Interviewer: The target is the bacterial ribonuclease VapC, and the site is a mostly helical surface.

Target sequence: MNFLCDTNIISEVMKPSPHPKVEQWFDAQRSIRLSVVSVEEIYYGLAYKRAERQLQWFEKFLFYRGEVVSLTSEIAEHAGNLRGELRRKGITRSQADMFIAATAIIHDLILVTRNISDFEHCELRLFNPFTQSQPPELTTPIG

Starting antibody Fv: VH: QVQLVQSGAEVKKPGASVKVSCKAFGYTFTSDVIHWVRQAPGQGLEWVGWIKIDNGKTNYAQKFQGRVTMTRDTSISTAYMELSRLRSDDTAVYYCARQSSKLLRMDIWGQGTMVTVSS VL: DIQMTQSPSSVSASVGDRVTIACRASESSEKMLNWYQQRPGKAPQLLIYAWDSLHSGVPSRFSGSGSGTDFTLTINSLQPEDFATYYCQQDSPLHATFGGGTKLEIK

How do they meet?

Designer: Every structure and outcome here is a computational prediction, not a measurement. HC and LC mark the antibody's heavy and light chains, each numbered sequentially; unmarked residues are the target's. HC W50 and LC P93 rest against F63 and Y64, HC L104 nestles among W57, K60, F61 and Y64, and LC D91 pairs with K60.

Interviewer: What do HC D54->Y and LC P93->I do?

Designer: Predicted affinity decreases sharply. HC D54 only grazes R30, so disturbing the proline's aromatic packing is a plausible cause, but the variant has no reliable pose to inspect.

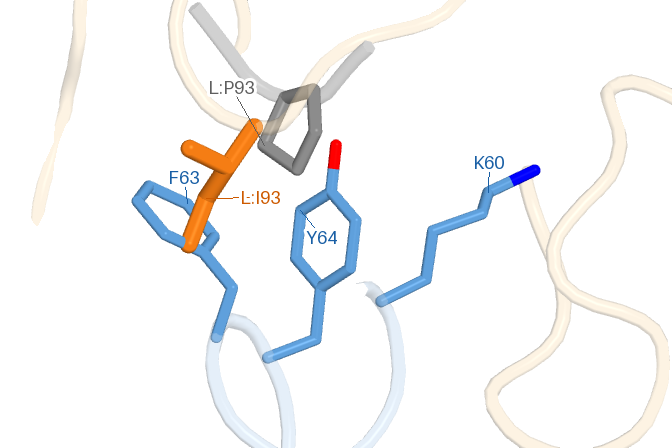
LC P93->I overlaid on the earlier pose near K60, F63 and Y64, with the old side chain gray, the new orange and target residues blue. These views use one predicted model apiece and draw its polar contacts as dashes; the discussion ignores those that don't recur across predictions.

Interviewer: And HC S101->R with HC K102->I?

Designer: They come out ahead in the prediction and enter the running best. The arginine keeps serine's packing against R65 and adds a salt bridge to D27, plus hydrogen bonds. The isoleucine gives up lysine's salt bridges to E23 and D27 but still lies against both, and its backbone hydrogen-bonds to W57. The positive charge may simply sit better one position earlier.

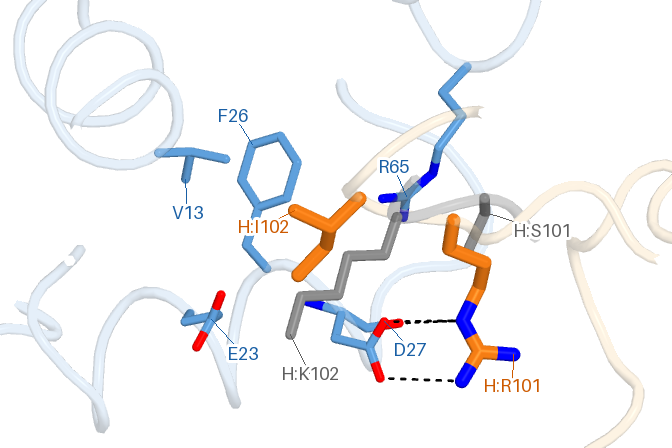
HC S101->R and HC K102->I beside E23, D27 and R65.

Interviewer: What about LC E30->D and LC S53->E?

Designer: A predicted loss. The aspartate keeps the backbone hydrogen bond to Q56 and stays near the like-charged E59, while the new glutamate turns a faint contact with R53 into a salt bridge. These contacts don't explain the decline.

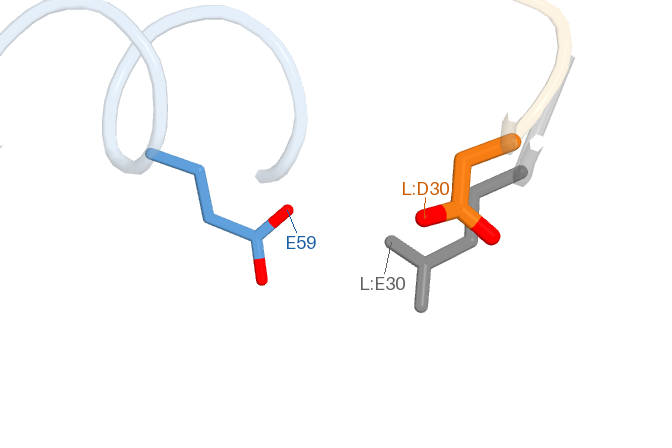
LC E30->D near E59.

Interviewer: Suppose LC E30->D comes with LC K31->S and LC M32->E?

Designer: That falls far behind in the prediction, with no dependable pose. Serine cannot reproduce the salt bridge from LC K31 to E52, and the methionine against Q56 becomes charged. The loop may grow too acidic for a surface bearing E52 and E59.

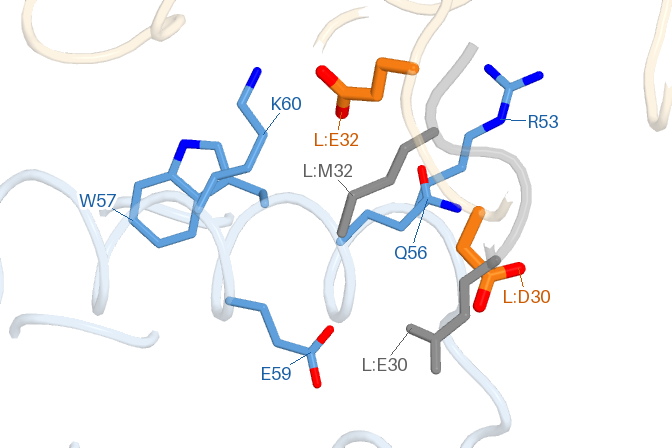
LC M32->E and LC E30->D near Q56, E59 and K60.

Interviewer: How do HC D54->Y and HC R101->Y fare?

Designer: The predicted loss is large, and the pose uncertain. In the running best, the HC D54 backbone hydrogen-bonds to R30 and HC R101 pairs with D27. Tyrosine lacks the charge for that pairing, though the bulk of either ring could also matter.

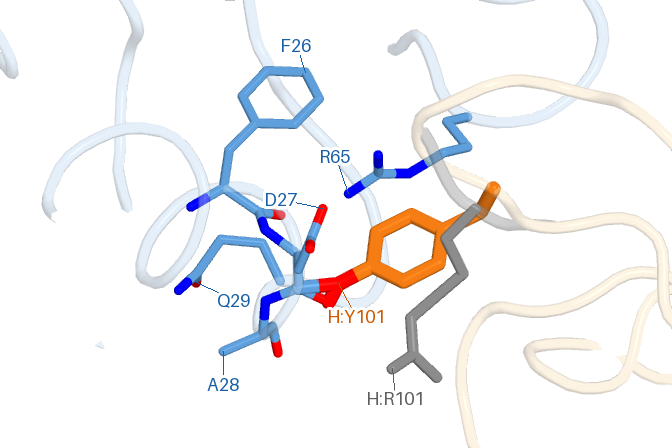
HC R101->Y beside D27, Q29 and R65.

Interviewer: What happens with HC W50->I and LC A50->N?

Designer: Predicted affinity decreases steeply, and no convincing pose emerges. Isoleucine probably covers F63 and Y64 less well than a flat aromatic ring, but replacing the small alanine against R53 may contribute.

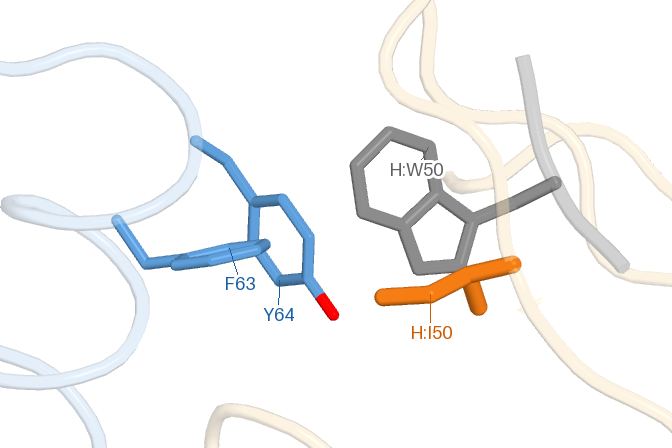
HC W50->I beside F63 and Y64.

Interviewer: And HC K52->M with LC E30->N?

Designer: This trial comes out behind in the prediction. Methionine trades lysine's hydrogen bond to the Y64 backbone for packing against F63 and Y64. Asparagine replaces the repulsion near E59 with a hydrogen bond. That looks helpful, so the lysine's lost bond is the likelier cost.

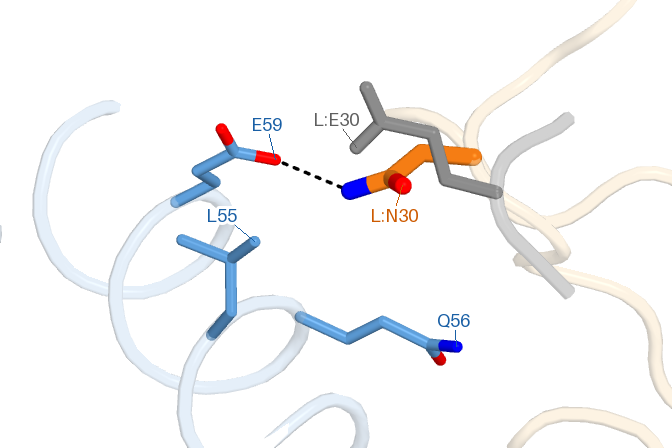
LC E30->N near L55, Q56 and E59.

Interviewer: What of HC L103->V and LC A50->Y?

Designer: A large predicted loss, without a trustworthy pose. The leucine only brushes W57, whereas the alanine sits against R53, where a tyrosine may not fit. Valine could also alter the shape of HC CDR3.

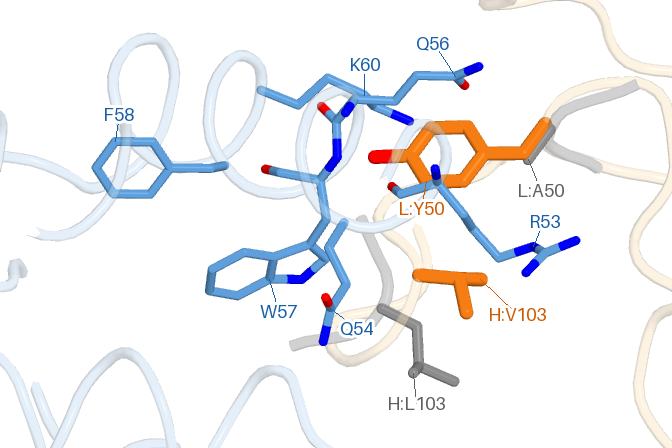
LC A50->Y and HC L103->V overlaid on the earlier pose near R53 and W57.

Interviewer: What follows from HC T28->D, HC S31->G and HC Q99->L?

Designer: Predicted affinity increases greatly, making this the running best. Aspartate forms a salt bridge with R30 where threonine has no lasting contact. Glycine largely withdraws from R30, and HC T30 settles against it. Leucine lies against Y64 as glutamine does, perhaps suiting the ring better by being nonpolar. Elsewhere, HC I102 reaches V13, HC R101 exchanges its D27 salt bridge for packing, and LC W51 leaves E52. No single mutation can take the credit.

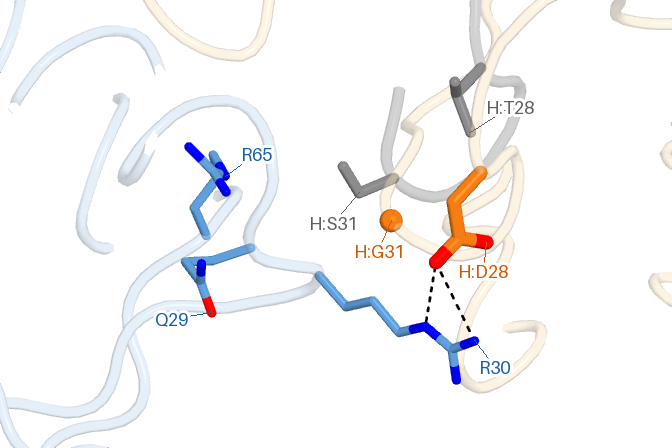
HC S31->G and HC T28->D near Q29, R30 and R65.

Interviewer: Then HC R101->V with HC I102->Y?

Designer: They land far behind in the prediction, with the pose unresolved. Valine cannot make arginine's hydrogen bond to the D27 backbone, and tyrosine may be too large for isoleucine's place among V13, E23, F26 and D27.

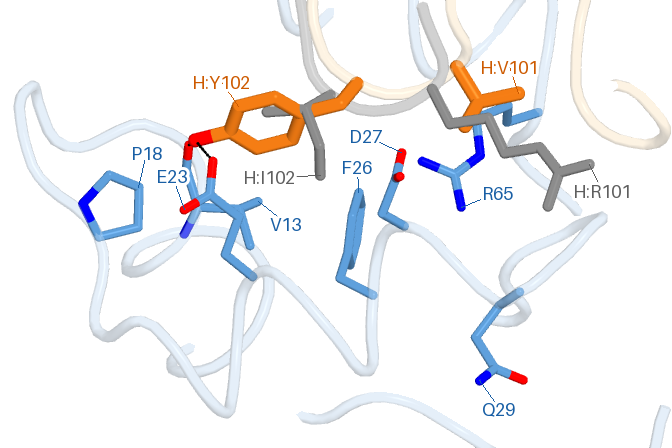
HC I102->Y and HC R101->V near V13, F26, D27 and R65.

Interviewer: How about HC V33->L, LC P93->T and LC L94->F?

Designer: Predicted affinity decreases markedly. The new leucine still meets Y64, and the phenylalanine still meets F63. Threonine keeps proline's contact with F63 but swaps its packing against Y64 for a backbone hydrogen bond. With most contacts surviving, exact shape or loop rigidity may be what matters.

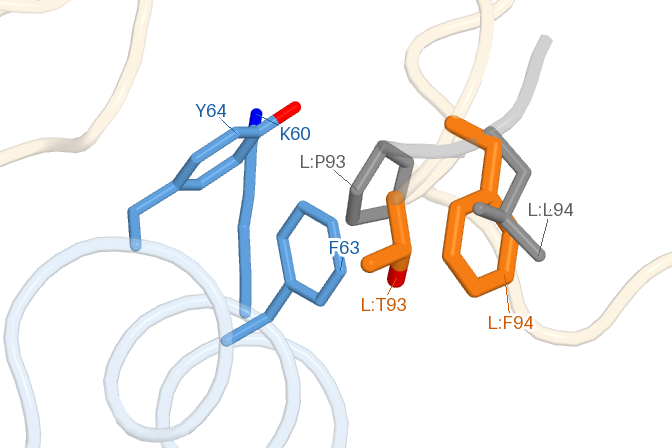
LC P93->T and LC L94->F beside K60, F63 and Y64.

Interviewer: And HC W50->F with LC K31->H?

Designer: The prediction is essentially level, so the running best stays. Phenylalanine covers F63 and Y64 as tryptophan does, suggesting a smaller ring suffices. Histidine loses lysine's bonds to E52 and Q56, which seem dispensable unless the two mutations offset each other.

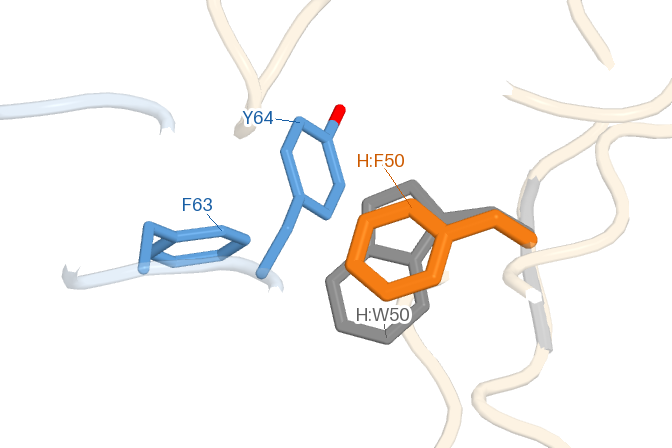
HC W50->F beside F63 and Y64.

Interviewer: What do HC D28->N, HC R98->Y and LC L94->I give?

Designer: A predicted loss. Neutral asparagine drops the R30 salt bridge, tyrosine loses arginine's marginal contact with D27, and isoleucine stays against F63. HC R101 also stops packing against R65. The missing salt bridge plausibly contributes, and a new hydrogen bond from HC H35 to Y64 does not rescue the trial.

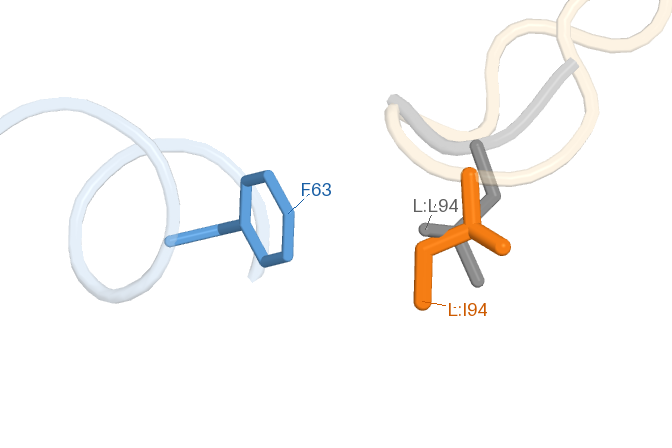
LC L94->I beside F63.

Interviewer: What if HC V33->L accompanies LC P93->Y?

Designer: It comes out far behind in the prediction. Leucine stays on Y64, and tyrosine adds K60 to proline's packing partners, but HC W50 loses Y64 and HC I102 loses V13. Extra bulk around the aromatic patch may shift the whole fit.

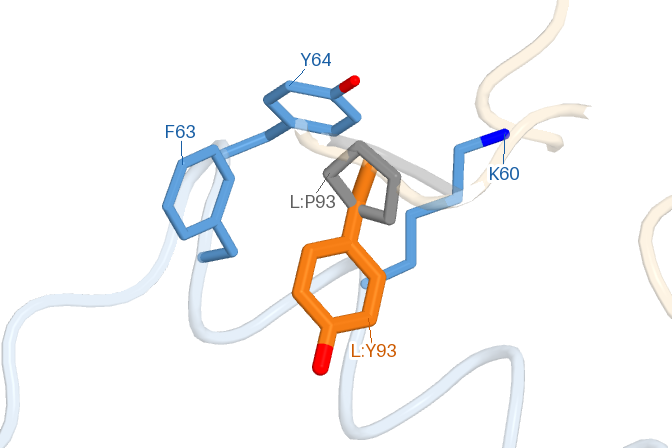
LC P93->Y beside K60, F63 and Y64.

Interviewer: And HC D54->L, HC R105->V and LC M32->E?

Designer: Predicted affinity increases, and all three join the running best. Leucine rests against R30, which aspartate hardly reaches. Valine gives up arginine's hydrogen bond to Q56 but removes a positive charge near K60. Glutamate keeps methionine's packing against Q56 and adds a salt bridge to K60. The HC K52 hydrogen bond also moves from the Y64 backbone to that of F63. Better charge matching around K60 is a reasonable explanation, though LC M32->E also appears in an earlier large loss, so its companions seem to matter.

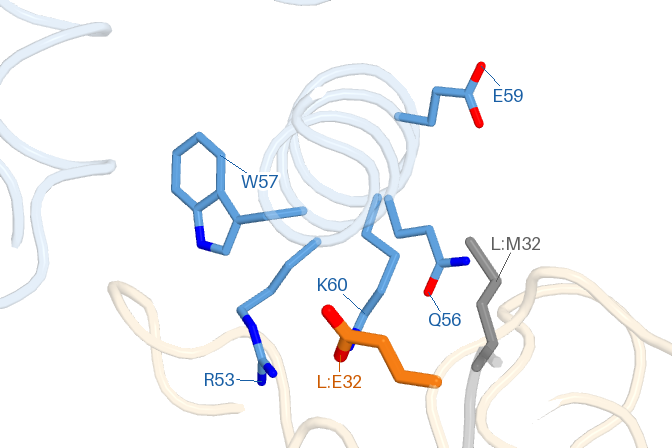
LC M32->E near R53, Q56 and K60.

Interviewer: Which design is best overall?

Designer: That one, with a confidently modelled interface and a large predicted gain over the start. It carries HC T28->D, HC S31->G, HC D54->L, HC Q99->L, HC S101->R, HC K102->I, HC R105->V and LC M32->E.

Final sequence: VH: QVQLVQSGAEVKKPGASVKVSCKAFGYDFTGDVIHWVRQAPGQGLEWVGWIKILNGKTNYAQKFQGRVTMTRDTSISTAYMELSRLRSDDTAVYYCARLSRILLVMDIWGQGTMVTVSS VL: DIQMTQSPSSVSASVGDRVTIACRASESSEKELNWYQQRPGKAPQLLIYAWDSLHSGVPSRFSGSGSGTDFTLTINSLQPEDFATYYCQQDSPLHATFGGGTKLEIK

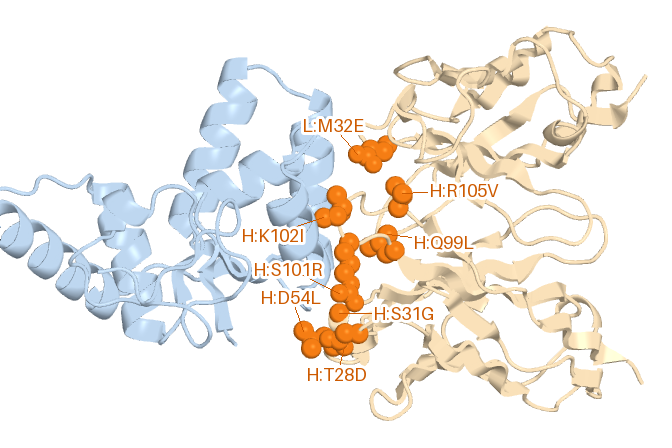
The final complex, with the target pale blue, the binder pale orange and side chains that differ from the start as orange spheres.

Interviewer: So what does this target want from a binder?

Designer: The predictions favor snug nonpolar packing around F63 and Y64, from an aromatic ring at HC 50 together with HC V33, HC L99, LC P93 and LC L94. They favor aliphatic side chains at HC 102, near V13 and F26, and at HC 104, near W57 and F61. HC K52 and HC R101 supply long hydrogen-bond donors to the target's backbone. Acidic residues suit the basic ones: HC D28 for R30, LC D52 for R53, and LC E32 and LC D91 for K60.

Because the mutations come in groups, the cautions are tentative. Avoid replacing LC P93, LC E30 or HC R101, enlarging HC V33 or LC A50, putting tyrosine at HC 54 or HC 102, or leaving positive charge beside K60.